User: The target is a STAS/SEC14 domain-containing protein: MKISTTQKRLEELSEIKYEVHIGKSSEVNYLEIMVLKFMGVYGFGSTGNSDAIFMRAIGEAVLEAWEPGALIIDLSELSYEWGDQLEYVFGMGSYKYRDMPFPIALIVGDKSEEAIRTLLVGIKSTKGLNEIGWVFKEISDAWNYIETKLKEYDSQKLL

The starting nanobody, numbered sequentially, is: QVQLQESGGGLVQAGGSLTLSCAVSGLLSRLLVNGWFRQAPGKEREFVAAIVTFNGDTYYTDSVKGRFTISRDNAKNTVFLQMNSLKPEDTAVYYCAALERFSLDLLEQPTDYDYWGQGTQVTVSS

Predicted complex (target, then binder):
Amino acid sequence: MKISTTQKRLEELSEIKYEVHIGKSSEVNYLEIMVLKFMGVYGFGSTGNSDAIFMRAIGEAVLEAWEPGALIIDLSELSYEWGDQLEYVFGMGSYKYRDMPFPIALIVGDKSEEAIRTLLVGIKSTKGLNEIGWVFKEISDAWNYIETKLKEYDSQKLL
Amino acid sequence: QVQLQESGGGLVQAGGSLTLSCAVSGLLSRLLVNGWFRQAPGKEREFVAAIVTFNGDTYYTDSVKGRFTISRDNAKNTVFLQMNSLKPEDTAVYYCAALERFSLDLLEQPTDYDYWGQGTQVTVSS
Repeated sequence: MKISTTQKRLEELSEIKYEVHIGKSSEVNYLEIMVLKFMGVYGFGSTGNSDAIFMRAIGEAVLEAWEPGALIIDLSELSYEWGDQLEYVFGMGSYKYRDMPFPIALIVGDKSEEAIRTLLVGIKSTKGLNEIGWVFKEISDAWNYIETKLKEYDSQKLL
Repeated sequence: QVQLQESGGGLVQAGGSLTLSCAVSGLLSRLLVNGWFRQAPGKEREFVAAIVTFNGDTYYTDSVKGRFTISRDNAKNTVFLQMNSLKPEDTAVYYCAALERFSLDLLEQPTDYDYWGQGTQVTVSS
């Protein structure tokens, strides 16, 4: 039997860069909040499918490594114009945190805001991002949303 | 491949309650929405409720708000529809559905859903 393999690296999927930042929740002081930031250019249309796969894979890996109590996905420095696969990224952590609430918030930037709006509400929709309760333009707003969710879940004994 | 199997349908008197269950199995990592639809005789399949897998947000058609509750047990990959204050007009075959996309404009359209269960009959007698 001849065995043939080819070396693979996750970075072959995407040139998008990421940073992980972790802070402590002020409302639930035994929990940490992770900010996972993606930077670069998300490919247009189907070209971006490998970017979504990369972002989701990185997300699952960093969540396993640091096990935060909540997540902020920061796209403020990501250029995104079109692609149906980006919402696949929002499912990161679903299996790991299947037994407990895991609040997630999204930060959008100038180069992603309109595309994210139409992705999440529909191309022909006139609804704004404010009608999607977990998407924000500023980290302070996203952080406050996460703190509120963590406080609610803690008071319900769900954490 | 994703498989959906409903259970819990039956006959109930008006004003009564019933809980539908939907067991979800297969390759689940891409599912972003679970939904319930219903189809009464001679009518088109209509949206009832949806739940977003990654944050638990819920959406309901107007006629069931306050009476029906969709929920999900993430550990068991099971979706529920708690139906209270049932009315004869709730009589229908109820279908569980799943969607690999998330957008507010996709939630209510049966043609946008990727996977479907076989349906379970709910009959509300007066």

Reply: All structures and binding effects here are computed predictions, not experimental measurements.

User: The first trial makes F54I and D105N in the nanobody. F54, in CDR2, rests against target F90 and W134, and D105, in CDR3, against target V121 and G122. What happens?

Reply: The variant is predicted to bind far worse, so the start remains the parent, the best design so far. No reliable complex emerges. Losing a ring between aromatic neighbors could matter, but so could losing the charge.

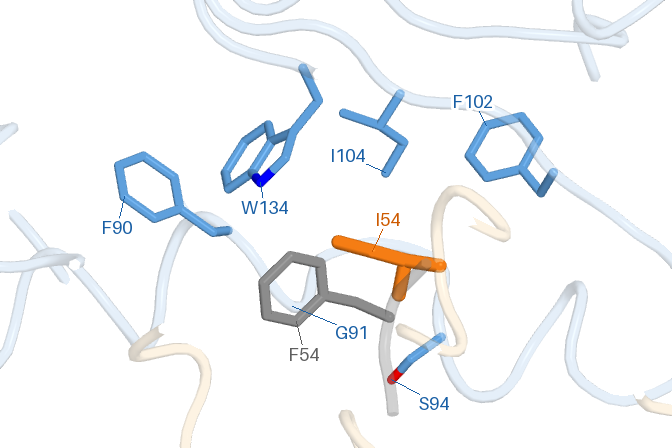
F54I near target F90 and W134, with the old side chain gray, the new one orange and target residues blue. Dashes in these pictures mark polar contacts in a single prediction; only those that persist from model to model count as bonds in the text.

User: What about F102Y with D105E? In CDR3, F102 touches target L120, and its backbone hydrogen-bonds to target E87.

Reply: The pair underperforms in silico. Y102 adds a hydrogen bond to target W134, but E105 loses target V121, and binder S103 loses its bond to target L119. These losses may outweigh the gain.

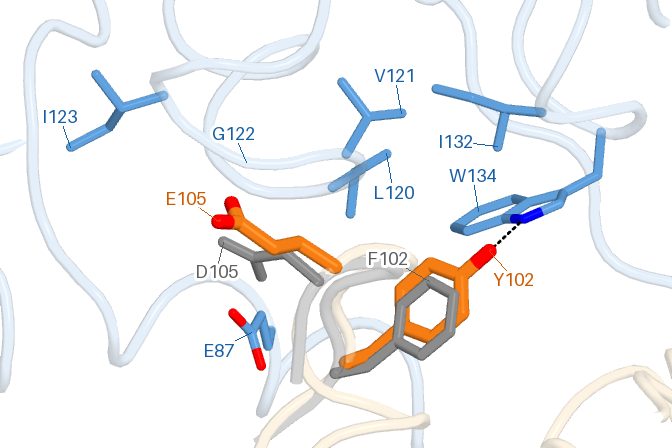
F102Y and D105E near target L120, V121 and W134.

User: Next come S29T and S103A. The backbone of S29, in CDR1, bonds to target R56, while S103 bonds to the target backbone at L119, L120 and G122.

Reply: They are predicted to weaken binding sharply, leaving no dependable pose. Alanine lacks the hydroxyl that may steady this parent's loop, though S29T could also contribute.

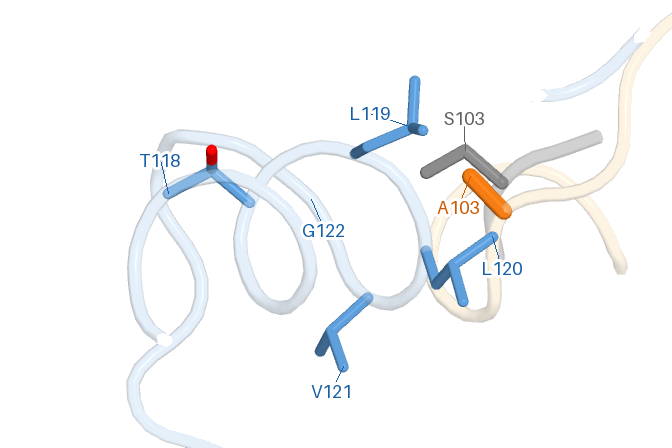
S103A near target L119, L120 and G122.

User: And F54L with S103T, changing the ring beside target F90 and the serine beside target L120?

Reply: This is expected to be a much weaker binder, with no clear placement. Threonine keeps a hydroxyl, so suspicion falls on its added bulk or the missing ring.

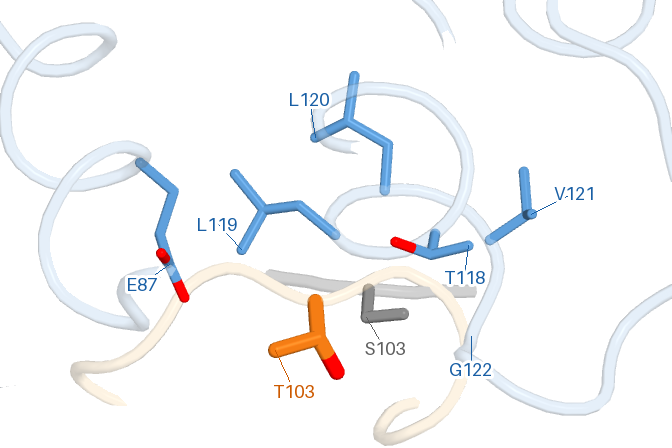
S103T laid onto the parent's pose, near target L119, L120 and G122.

User: How do D57A and Q109E fare? D57, in CDR2, grazes target W134; Q109, in CDR3, has no lasting contact.

Reply: The variant is predicted to bind better and becomes the parent. A57 settles against target W134, while E109 makes no stable contact. Binder N55 and Y59 gain hydrogen bonds to the target backbone at I104 and I132, respectively, although binder R30 loses target Q85 and Y88, and binder R101 no longer rests against target D84. A methyl group plausibly suits the tryptophan better than a carboxylate, but neither mutation is tested alone.

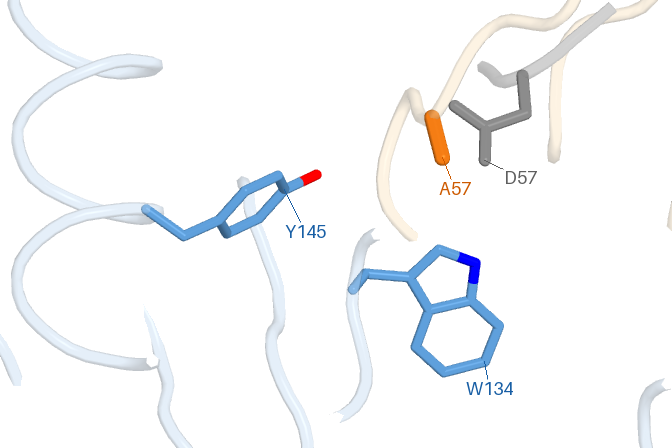
D57A near target W134 and Y145.

User: Now R30S and S103V. R30, in CDR1, has no settled partner here, and S103 bonds to the backbone of target V121.

Reply: Together they outperform the parent in silico, and both carry forward. S30 has no firm contact, while V103 lies against target V121. Nonpolar contact may replace the hydrogen bond well in this background, though removing the arginine could also help.

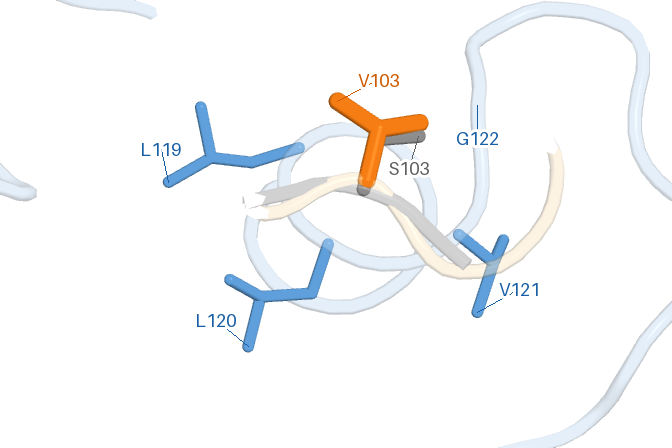
S103V near target L120 and V121.

User: What of L32A and R101I? L32, in CDR1, touches target E87, and R101, in CDR3, forms a salt bridge with it.

Reply: The result is expected to be a far weaker binder, without a trustworthy pose. Isoleucine cannot pair with glutamate, so the lost salt bridge is a likely, though unisolated, cause.

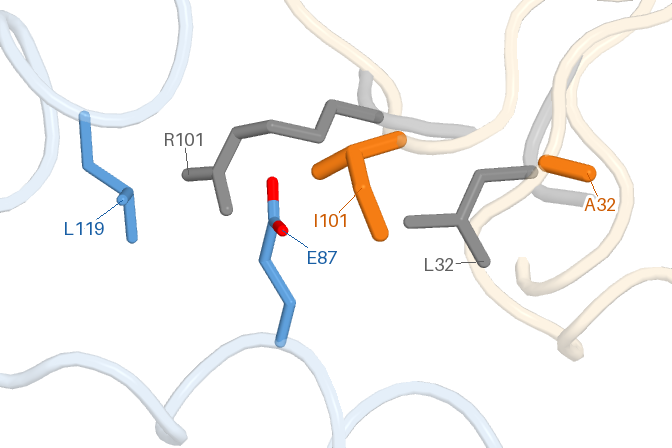
R101I and L32A laid onto the parent's pose, near target E87 and L119.

User: L28I in CDR1 and L107I in CDR3 change leucines with no regular target contact. Any effect?

Reply: Predicted binding is about the same, and the parent stays. Neither isoleucine engages the target, which probably explains the tolerance.

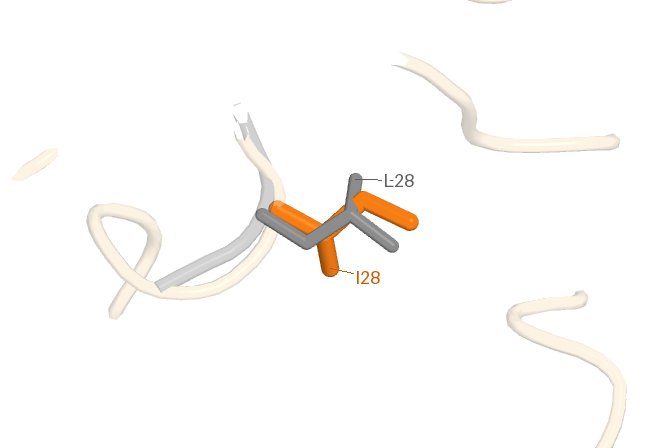
L28I, with no target residue close enough to draw.

User: Then V103S with D105E? V103 touches target V121. D105 now pairs backbones with that valine, hydrogen-bonds to target S125 and forms a salt bridge with target K127.

Reply: This combination is predicted to weaken binding. S103 trades nonpolar contact for a bond to the backbone of target V121, and E105 keeps its hydrogen bonds but loses the salt bridge. Either change could be responsible.

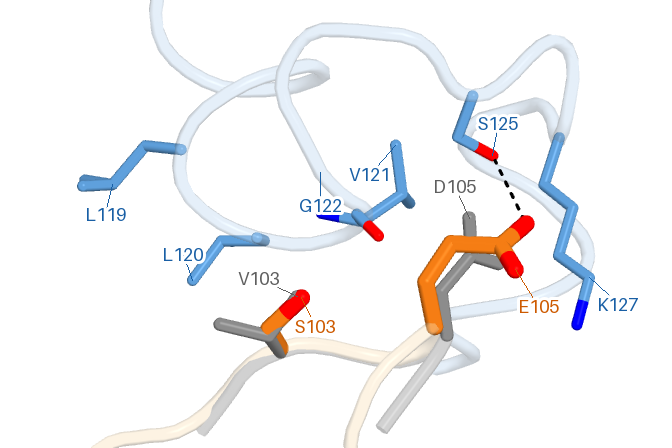
D105E and V103S near target V121, S125 and K127.

User: How about F102Q and D105S? Binder F102 sits against target L120, I132 and W134, and D105 pairs with target K127.

Reply: The variant underperforms badly in silico, and its placement is uncertain. A polar amide probably suits that hydrophobic patch poorly, and serine cannot form a salt bridge.

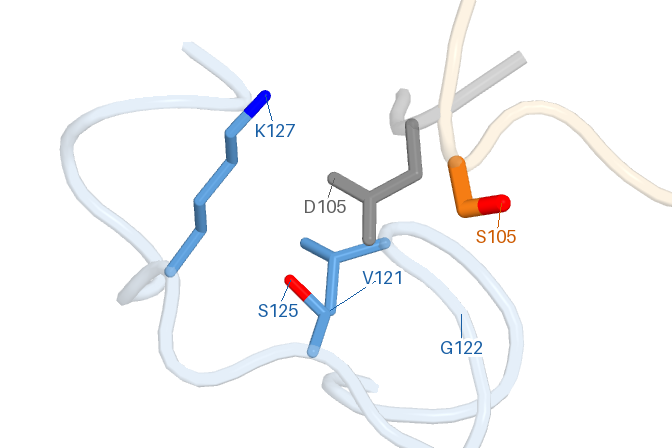
D105S laid onto the parent's pose, near target S125 and K127.

User: L28I returns with T53L, in CDR2. Neither original residue holds a target contact.

Reply: The variant is predicted to bind about as well as the parent, which is kept. Neither replacement finds a partner, so these positions seem to contribute little directly.

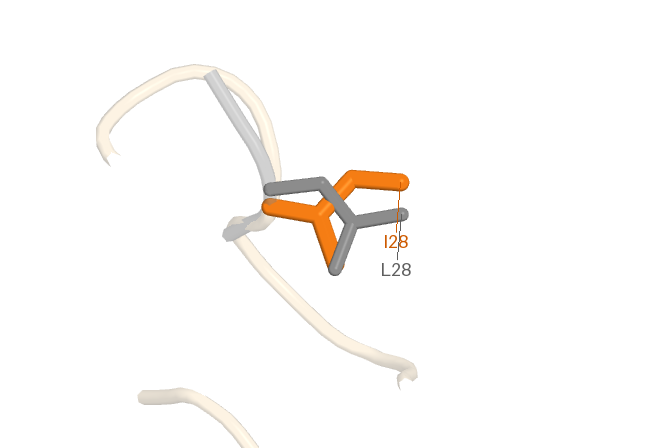
L28I, shown without target residues because none is near enough.

User: What do V103L and D105F do, where both old residues touch target V121 and D105 also holds target S125 and K127?

Reply: They are predicted to weaken binding greatly, with no credible complex. Both are larger and may crowd the target, and phenylalanine gives up the aspartate's charge.

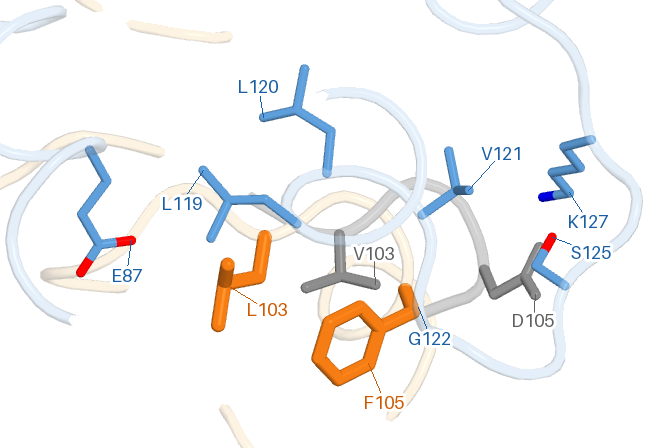
D105F and V103L near target V121, S125 and K127.

User: And N34D, in CDR1, with L107I? Neither old side chain consistently meets the target.

Reply: They perform much like the parent in silico and are not retained. The new charge has no target partner, nor does the isoleucine, which fits the lack of change.

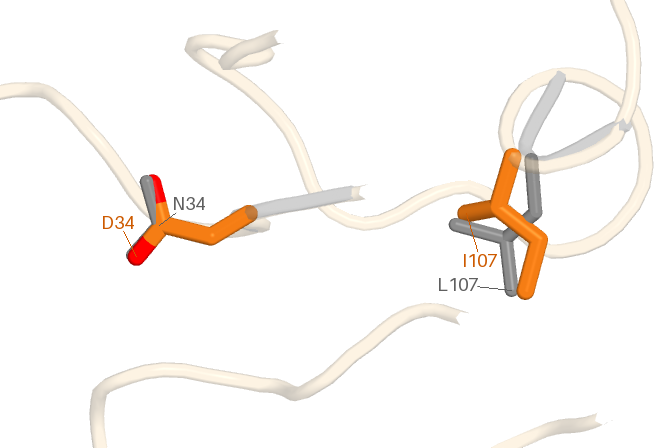
N34D and L107I, with no target residue within drawing range.

User: Next, G56K with D105E. G56, in CDR2, brushes target K149 and Y153, while D105 has its salt bridge to target K127.

Reply: This is expected to be a weaker binder. K56 only skims target M100, P101 and Y153. E105 keeps the salt bridge this time, but binder L104 loses contact with target K127. All three D105E variants underperform in silico, hinting that glutamate is too long, although it never appears alone.

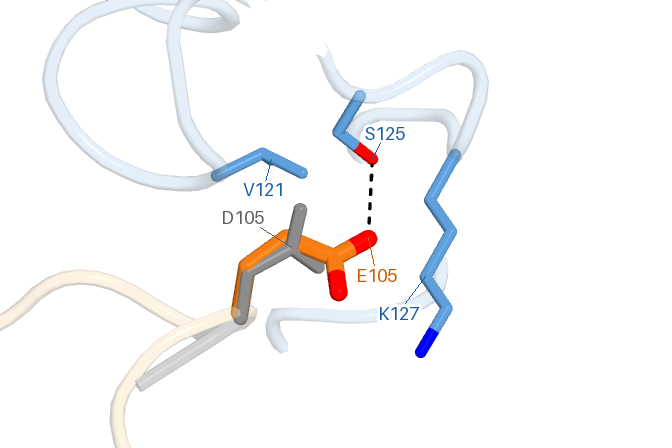
D105E near target V121, S125 and K127.

User: What about L32G and T111D? L32 leans on target E87, and T111, in CDR3, has no persistent contact.

Reply: The pair is predicted to strengthen binding and gives the new parent. Neither new residue holds the target, but binder L31 now meets target E87 and F90, and F54 gains target I104, while binder F102 loses target I132. Glycine may let CDR1 resettle, though T111D could share the credit. Since the leucine is dispensable here, R101I looks the likelier cause of the earlier loss with L32A.

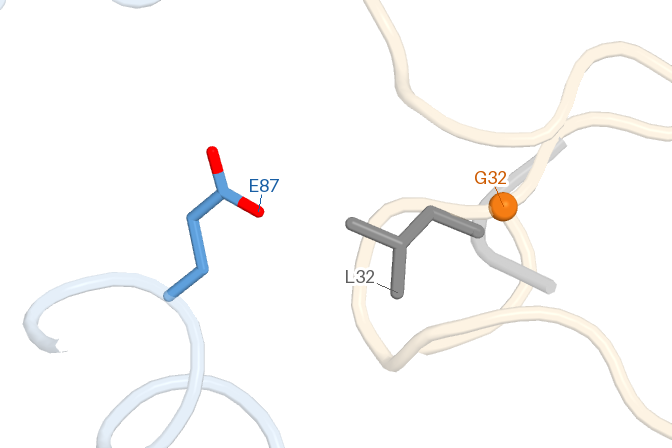
L32G near target E87.

User: How do F54W and F102W fare? Binder F54 touches target F90, I104 and W134; binder F102 touches target L120 and W134.

Reply: The variant is predicted to bind much worse, with no convincing pose. Two larger rings may not fit around target W134, so aromatic character alone seems insufficient.

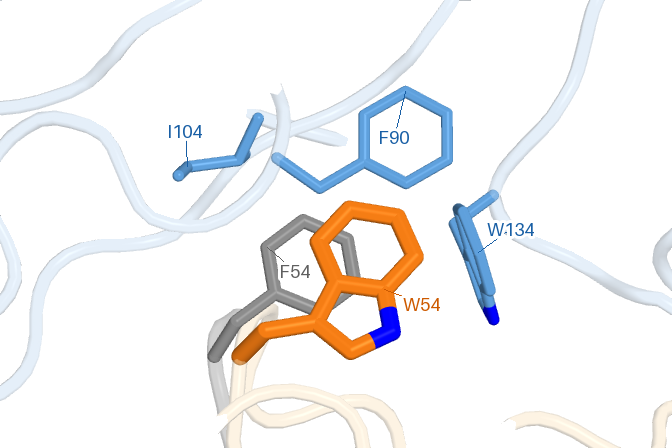
F54W laid onto the parent's pose, near target F90, I104 and W134.

User: And the reversions S30R and A57D? S30 lightly touches target E87, F90 and G91, and A57 rests on target W134.

Reply: They underperform by a wide margin in silico. R30 reaches target S94 and the target's own F102, but D57 only grazes target G133 and W134. Binder L31 shifts from target E87 to W134, F54 loses target F90, and Y59 loses its bond to target I132. The two charged residues seem to unsettle CDR1 and CDR2, with their separate shares unknown.

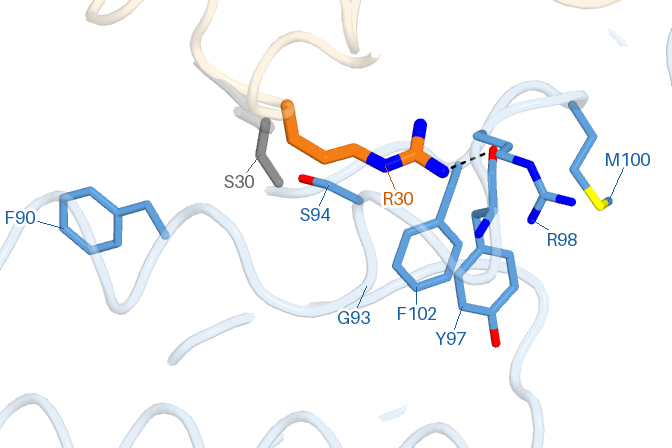
S30R near target S94 and F102, with the old binder laid onto the new pose.

User: Which design is best overall?

Reply: The one carrying R30S, L32G, D57A, S103V, Q109E and T111D. It is expected to be a far stronger binder than the start, with a confidently modelled interface: QVQLQESGGGLVQAGGSLTLSCAVSGLLSSLGVNGWFRQAPGKEREFVAAIVTFNGATYYTDSVKGRFTISRDNAKNTVFLQMNSLKPEDTAVYYCAALERFVLDLLEEPDDYDYWGQGTQVTVSS

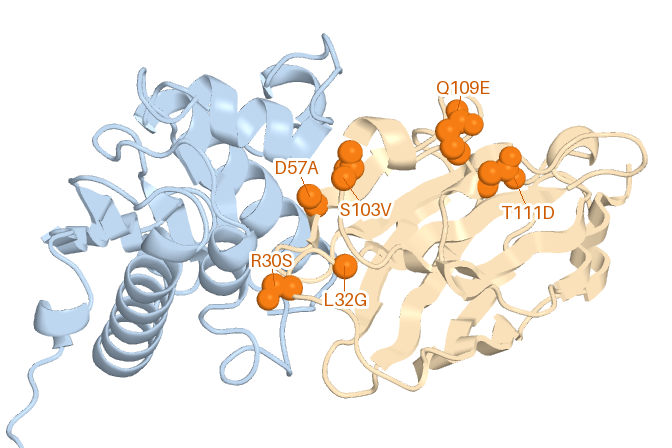
The final complex, with the target pale blue, the binder pale orange and side chains that differ from the start as orange spheres.

User: What does this target want from a binder?

Reply: The predictions favor hydrophobic cover of target F90, I104, L120, V121, I132 and W134, supplied by binder L31, F54, A57, F102, V103 and L104. Two salt bridges accompany it: binder R101 to target E87, and binder D105 to target K127. The backbones of binder L104 and D105 pair with target L120 and V121, while binder N55 and Y59 bond to the target backbone at I104 and I132. Framework N74 and A75 also meet target R98.

Because mutations come in pairs, individual preferences remain inferences. On the binder, the predictions favor phenylalanine at 54 and 102, arginine at 101, valine at 103, aspartate at 105 and small residues at 30, 32 and 57. They argue against resizing those rings, removing either salt bridge, lengthening 105 or putting a carboxylate at 57 beside target W134.